# Mutating a nanobody against an archaeal DUF2283 protein

The starting design was a 123-residue nanobody (VHH) modelled against a DUF2283 domain-containing protein from Archaea. All structures were computed, and the effect of each mutation was inferred from the predicted interface rather than measured.

Target: MKVEYDKEADAAYIYLKYPILDGEAKRTIQLNDNIVLDFDKDKKLIGVEILDASSVLNRKALLEVQSS

Starting design: DVQLVESGGGLVQPGGSLRLSCAASGFTLRSYTVGWFRQAPGKEREFIGAIRRISGIKFYAVSVKGRFTISRDNSKNTLYLQMNSLRPEDTAVYYCAAASTIDDLQRGLADYWGQGTLVTVSS

In silico complex, binder last:
Amino acid sequence: MKVEYDKEADAAYIYLKYPILDGEAKRTIQLNDNIVLDFDKDKKLIGVEILDASSVLNRKALLEVQSS
Amino acid sequence: DVQLVESGGGLVQPGGSLRLSCAASGFTLRSYTVGWFRQAPGKEREFIGAIRRISGIKFYAVSVKGRFTISRDNSKNTLYLQMNSLRPEDTAVYYCAAASTIDDLQRGLADYWGQGTLVTVSS
Repeated sequence: MKVEYDKEADAAYIYLKYPILDGEAKRTIQLNDNIVLDFDKDKKLIGVEILDASSVLNRKALLEVQSS
Repeated sequence: DVQLVESGGGLVQPGGSLRLSCAASGFTLRSYTVGWFRQAPGKEREFIGAIRRISGIKFYAVSVKGRFTISRDNSKNTLYLQMNSLRPEDTAVYYCAAASTIDDLQRGLADYWGQGTLVTVSS
């Protein structure tokens, strides 16, 4: 599992599978305003995008990702 | 401040190939969902495809799937569109665009637009 946080975007991506190969994400579902789910051809969850990450992830979690 | 500049347009024969470039300045390309649109004379602007911020997950319109490939070079802050098996109906002005989300971009709600580059597919 890998997490990337982009401060400029205030968005995070959680890779449940890393790396995600070109064409591997077959279906994308926006769960709500802040959470986007990516699935492969076998309906397995491979990643999660967090929008407005600083508003929905706790501060300690964000600091740990930034310091990694 | 923010600028997107397309290049690589031109005249090409049917069945040919062309690669478009979109150089970004004033922002980090990887931090935005970026993509391509086209507009033929007398028609509405059409979404071609995009690459989502951070993850780089790619999306394509059905009309170009299998023929066009989008790529991103983060070290050059540049978006590319490789167009293969070109047809006369691909003739259009091609625009790159940047938005926060893929949903916004697919709706044509981009924060930034390039000026466009003309592609003509004709014998």

Numbering runs sequentially along each chain, without an antibody scheme.

The nanobody sat on an acidic surface made largely of strands. In CDR1, T28 hydrogen-bonded to target E8, S31 to target D6, and R30 formed a salt bridge with target E4. In CDR2, R52 paired with target D38 and E49, R53 with E49, and K58 with D22. Binder I54, S55 and I57 packed against the target alongside these charged pairs.

## Trial 1: S55→I

Binder S55, which rested against target Y13 from CDR2, became isoleucine. Predicted binding was sharply reduced, and the starting design remained the reference. No reliable pose emerged; a bulkier, branched side chain may not have fitted beside the tyrosine.

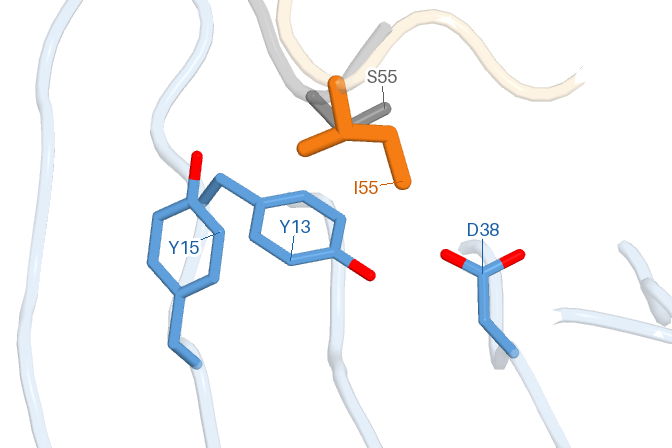
S55→I near target Y13, Y15 and D38, with the old side chain gray, the new one orange and target residues blue. The close-ups each come from a single predicted structure, whose polar contacts are dashed; the description keeps to bonds found in a majority of the models.

## Trial 2: T28→Y

Tyrosine replaced binder T28 in CDR1, whose backbone and side chain both hydrogen-bonded to target E8. The variant came out far behind in the prediction and could not be placed with confidence. The starting interface may have been too fragile to spare those bonds.

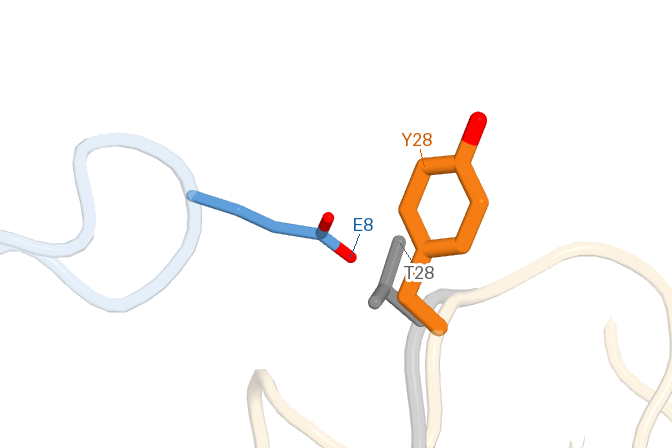
T28→Y beside target E8, with the variant laid onto the earlier design's pose.

## Trial 3: S31→R

In CDR1, S31 hydrogen-bonded to target D6 and leaned on E8. Changing it to arginine was predicted to be damaging.

R31 reached the backbone of target E8 and touched A9, but the D6 bond was gone. Binder T28 lost its bonds to E8, while binder R30 switched from target E4 to E8. The long side chain probably displaced the loop, despite a charge that suited the surface.

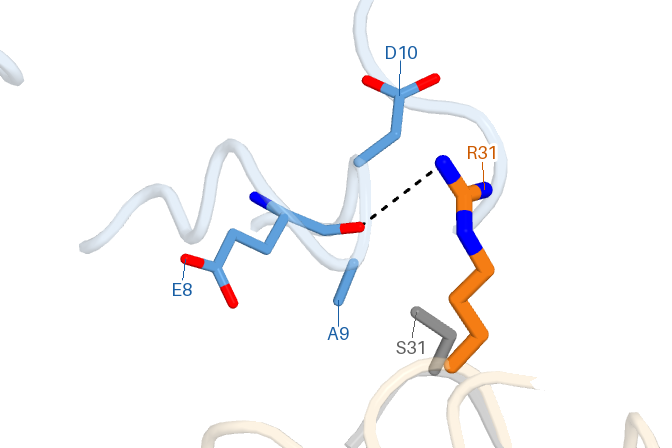
S31→R near target E8, A9 and D10, with the old binder laid onto the new pose.

## Trial 4: I54→N

CDR2 residue I54, packed against target D6 and A11, was mutated to asparagine. Predicted binding was greatly reduced, leaving no dependable pose. Asparagine is similar in size but polar, which suggests that this spot needed hydrophobic packing.

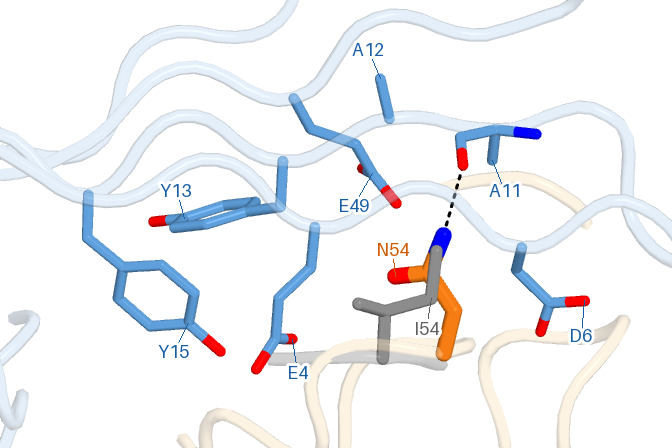
I54→N among target residues including D6, A11, A12 and Y13.

## Trial 5: S31→K

Lysine took the place of binder S31, the hydrogen-bond partner of target D6. This variant came out behind in the prediction.

K31 lay against target E8 and A9 without bonding to D6, and the contacts of binder T28 and R30 changed as they had with arginine. Both results pointed to a small hydrogen-bonding residue keeping CDR1 in place.

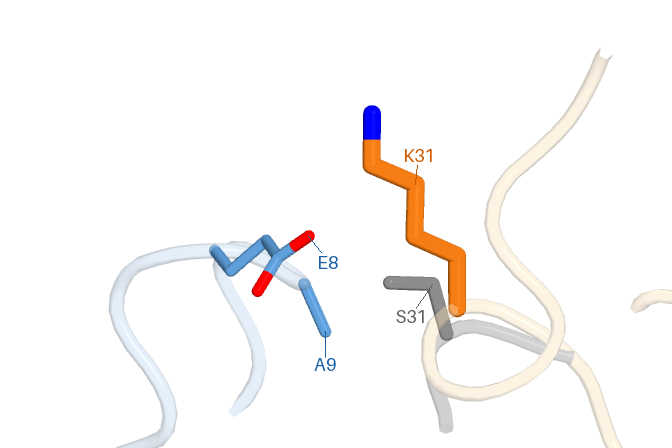
S31→K near target E8 and A9, with the old binder laid onto the new pose.

## Trial 6: R30→L and R53→F

Binder R30, salt-bridged to target E4, became leucine, and binder R53, salt-bridged to target E49, became phenylalanine. Together they were predicted to be highly damaging, and no convincing complex formed. Lost charge pairing was a likely cause, though the share of each mutation could not be separated.

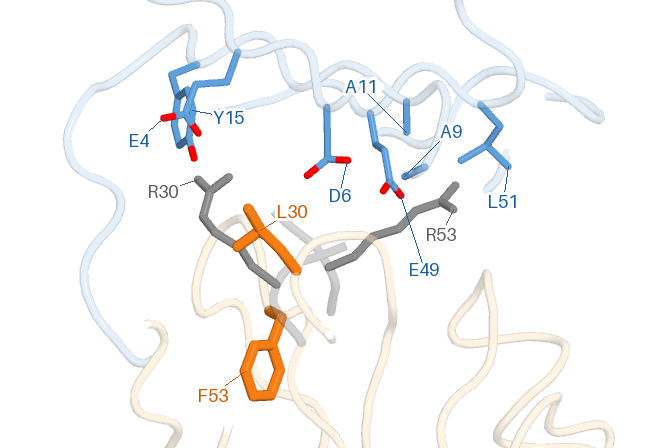
R30→L and R53→F near target E4, D6, E49 and L51, with the variant laid onto the earlier design's pose.

## Trial 7: S100→R

S100 in CDR3, which had no consistent contact with the target, was changed to arginine. Predicted binding was improved, and the variant became the reference.

R100 formed a salt bridge with target D52, hydrogen-bonded to the backbone of D33 and lay against L51. Binder I54 also gained packing with target A12 and Y13. Arginine's length and charge probably let CDR3 engage acidic loops beyond serine's reach.

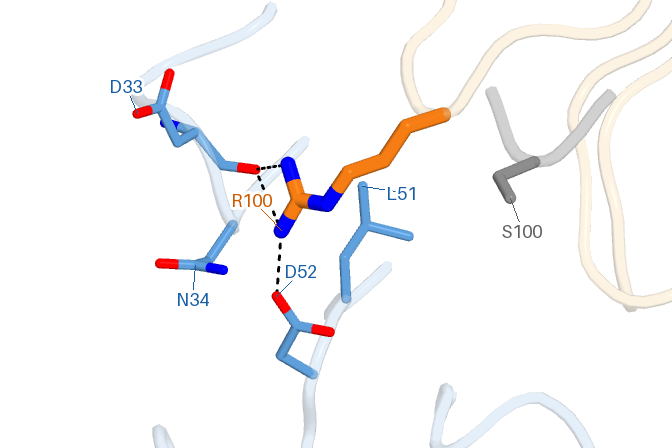
S100→R with target D33, N34, L51 and D52.

## Trial 8: R52→L

Leucine replaced CDR2 residue R52, which bridged target D38 and E49. In the prediction, the variant fell far behind the reference, and its placement was uncertain. Leucine presumably left both carboxylates without a polar partner.

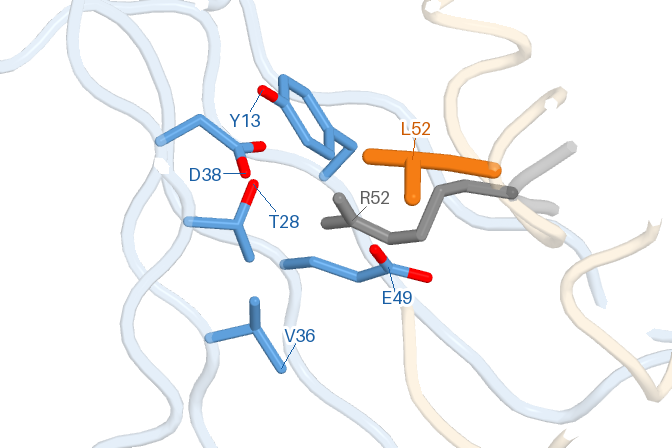
R52→L near target V36, D38 and E49.

## Trial 9: I102→H

In CDR3, I102 only grazed target T28 and Q30. Its mutation to histidine was predicted to be advantageous and joined R100 in the reference.

H102 settled against target T28. Elsewhere, binder I57 gained contact with target I20, and R100 hydrogen-bonded to target N34. A flat, polar ring may have suited this polar stretch of strand, helping the neighbouring loops to seat.

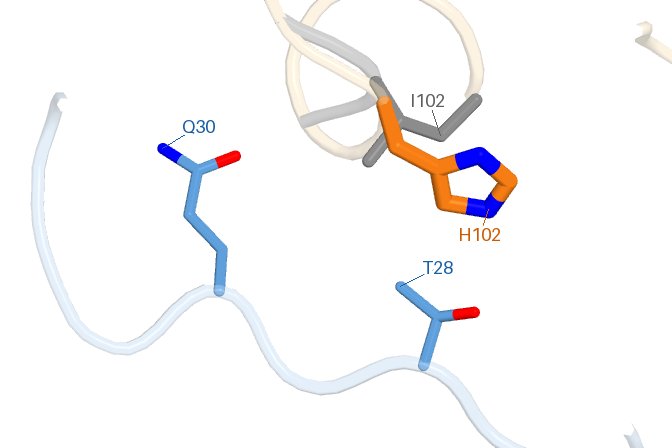
I102→H beside target T28 and Q30.

## Trial 10: T28→Y and R107→A

Binder T28, which touched and hydrogen-bonded to target E8, became tyrosine, while R107 in CDR3, with no regular target partner, became alanine. Predicted binding was essentially unchanged, and neither mutation was kept.

Neither new residue held a target contact. The tyrosine had been very costly in trial 2, so the added CDR3 contacts may have made the E8 bond dispensable, although compensation by R107→A could not be excluded.

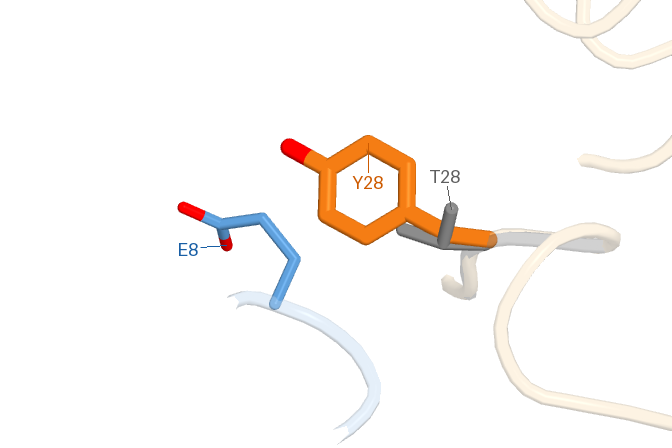
T28→Y beside target E8.

## Trial 11: R53→Y

Tyrosine was substituted for CDR2 residue R53, which paired with target E49 and rested on L51. The mutation was predicted to be severely damaging.

Y53 found no lasting contact. Binder I54 picked up target Y5, but the hydrogen bonds from binder T28 to target E8 and from R100 to target D33 disappeared. The E49 salt bridge probably helped position the other loops as well.

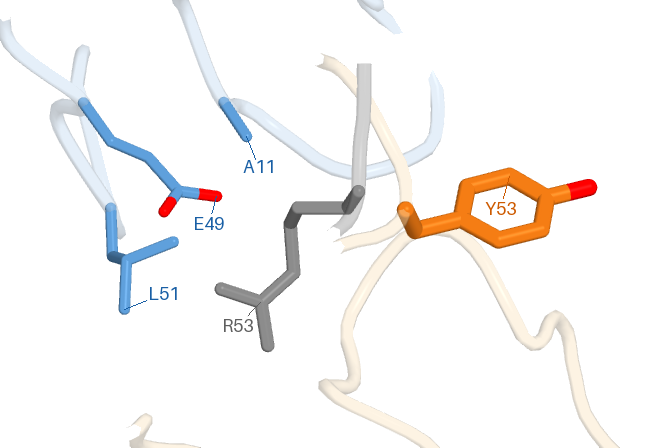
R53→Y near target A11, E49 and L51.

## Trial 12: R52→L and H102→L

Leucines replaced binder R52, which touched target V36 and bridged D38 and E49, and binder H102, which lay on target T28. The pair came out far behind in the prediction, without a trustworthy pose. R52→L alone had done likewise, so little could be learned about position 102.

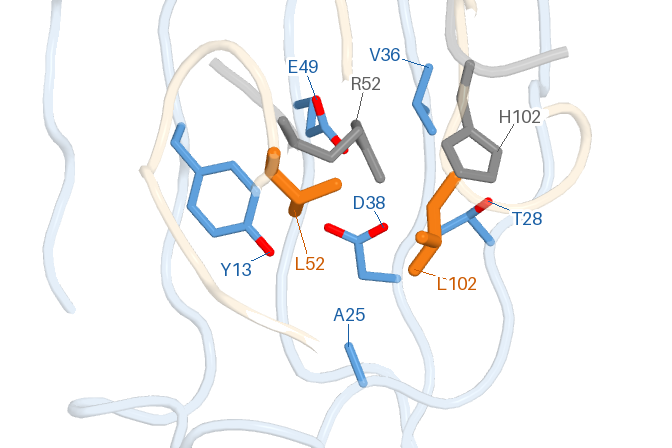
R52→L and H102→L near target T28, V36, D38 and E49.

## Trial 13: Y32→K and L105→A

Y32 in CDR1 became lysine and L105 in CDR3 became alanine; neither had been in sustained contact with the target. Predicted binding was greatly improved, and both mutations entered the reference.

The new residues made no sustained contacts either, so direct interactions did not explain the gain. However, binder R30 moved from target D6 back to E4, S31 regained its bond to target D6, and the backbone of binder T28 bonded again to target E8. Binder K65 also no longer sat near the like-charged target K26. Altered loop shape or extra positive charge may have helped, but neither mutation was tested alone.

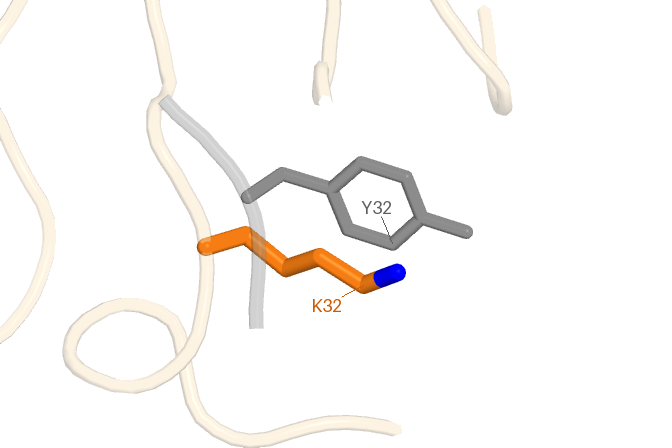
Y32→K, with no target residue close enough to be drawn.

## Trial 14: R52→N and R53→N

Binder R52 and R53, which between them paired with target D38 and E49 and covered V36 and L51, both became asparagine. The change was predicted to be strongly damaging and gave no well-defined pose. Short, neutral amides probably supplied neither the reach nor the charge for this acidic patch.

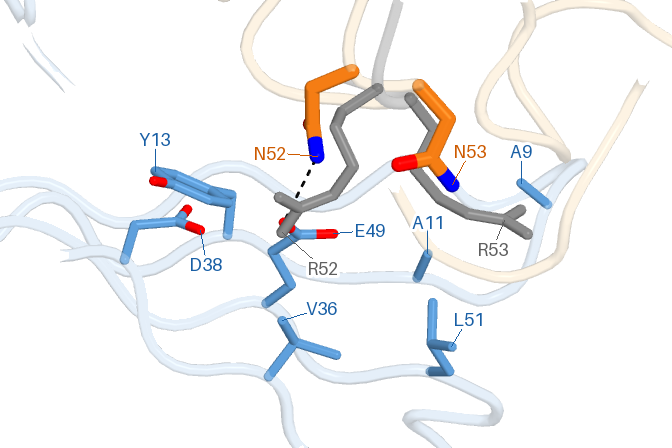
R52→N and R53→N near target V36, D38, E49 and L51.

## Trial 15: I57→W

I57 in CDR2, nestled against target I20, A25 and D38, was mutated to tryptophan. The prediction put this variant far behind the reference.

W57 kept those partners and added target Y13, and binder R100 regained a salt bridge with target D52. However, binder K58 lost its salt bridge to target D22, and S31 its bond to target D6. The large ring may have shifted the nanobody enough to break them.

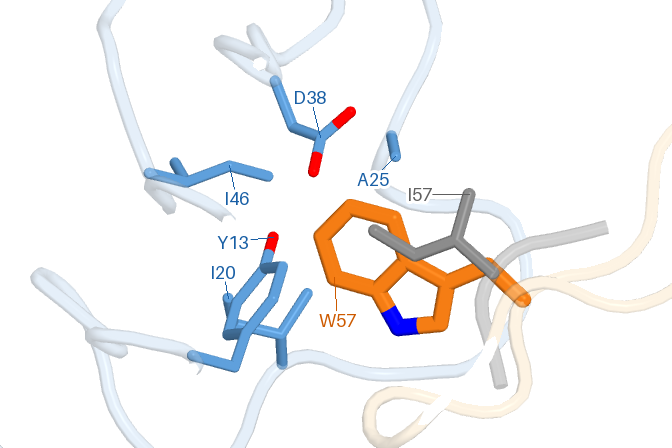
I57→W among target Y13, I20, A25, D38 and I46.

## Trial 16: D103→S

Serine replaced CDR3 residue D103, which touched target Q30 and hydrogen-bonded to it through the backbone. The mutation was predicted to be tolerated, with no clear gain, and the reference stood.

S103 retained the backbone bond and added a side-chain bond to Q30. The useful interaction here probably came from the main chain, which either residue could supply.

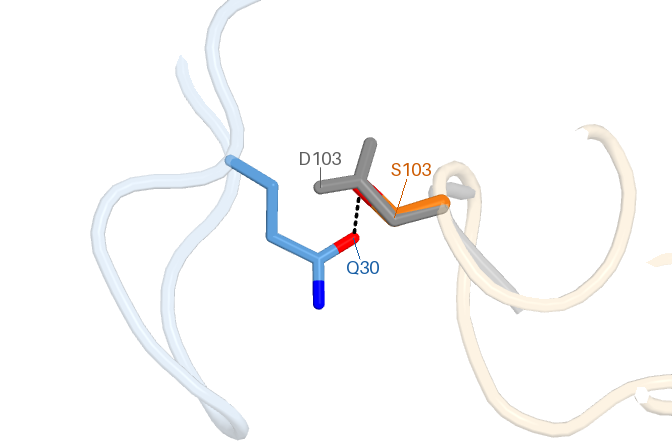
D103→S beside target Q30.

## Trial 17: R52→Q

Binder R52, lying on target V36 and salt-bridged to D38 and E49, became glutamine. Predicted binding was reduced.

Q52 hydrogen-bonded to both acids, but the K58 salt bridge to target D22 and the D103 backbone bond to target Q30 were lost. New contacts from binder R30 and F59 did not make up the difference. The setback was milder than with leucine on an earlier reference, suggesting that neutral hydrogen bonds could partly replace the charge pairing.

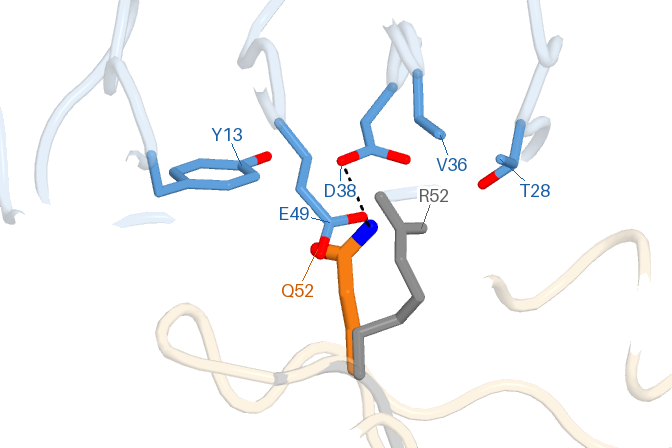
R52→Q near target V36, D38 and E49.

## Trial 18: T101→M

In CDR3, T101 hydrogen-bonded to target Q30 and packed against Q30 and L51. With methionine in its place, predicted binding was about the same, and the mutation was not carried forward.

M101 spread across target Q30, D33, N34 and L51 but made no hydrogen bond. Wider packing may have roughly offset that loss.

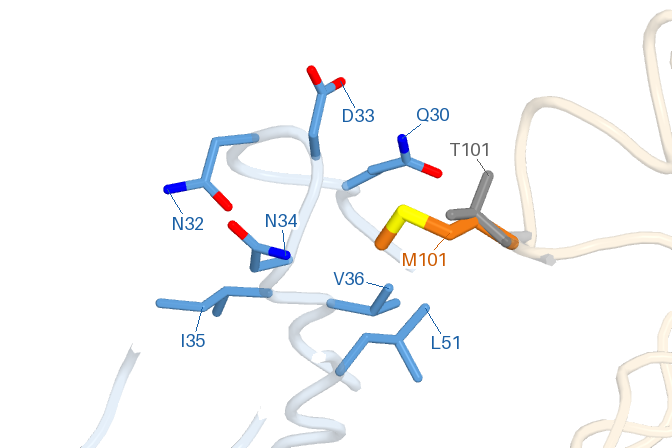
T101→M among target residues including Q30, D33, N34 and L51.

## The best design

The reference from trial 13 was the best overall, carrying Y32→K, S100→R, I102→H and L105→A. It came out far ahead of the starting design in the prediction, with a confidently modelled interface.

Final design: DVQLVESGGGLVQPGGSLRLSCAASGFTLRSKTVGWFRQAPGKEREFIGAIRRISGIKFYAVSVKGRFTISRDNSKNTLYLQMNSLRPEDTAVYYCAAARTHDDAQRGLADYWGQGTLVTVSS

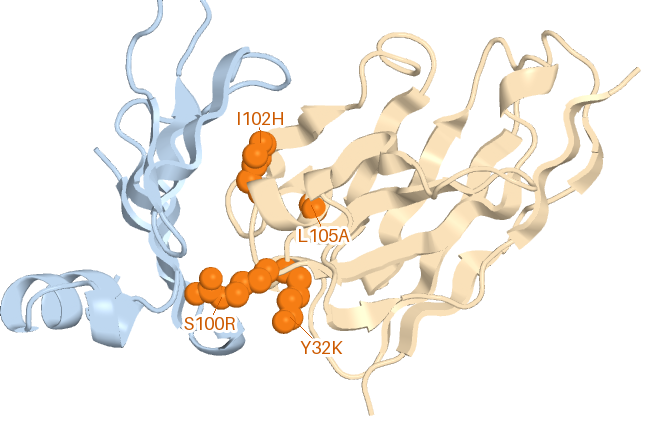
The whole final complex, with the target pale blue, the binder pale orange and side chains that differ from the start as orange spheres.

## What this target wants from a binder

The predictions favored arginines at binder positions 52 and 53, facing target D38 and E49. Every variant that removed either fell behind. Beside them, the preferred CDR2 had a hydrophobic I54, a small S55 and a medium-sized I57, with K58 paired to target D22.

In CDR1, the predictions favored serine at 31 for its bond to target D6, with R30 reaching target E4. Binder T28 bonded to target E8 but appeared less essential in a later design.

CDR3 offered room for predicted gains, through arginine at 100 against target D33, N34 and L51, and histidine at 102 against target T28. Methionine at 101 and serine at 103 were tolerated near target Q30. Binder K32 and A105 helped as a pair, apparently indirectly.

The changes to avoid were neutral residues at 52 or 53, a polar amide at 54, added bulk at 55 or 57, and long basic side chains at 31. Even on this acidic target, the predictions favored added positive charge only where it left the existing hydrogen-bond network intact.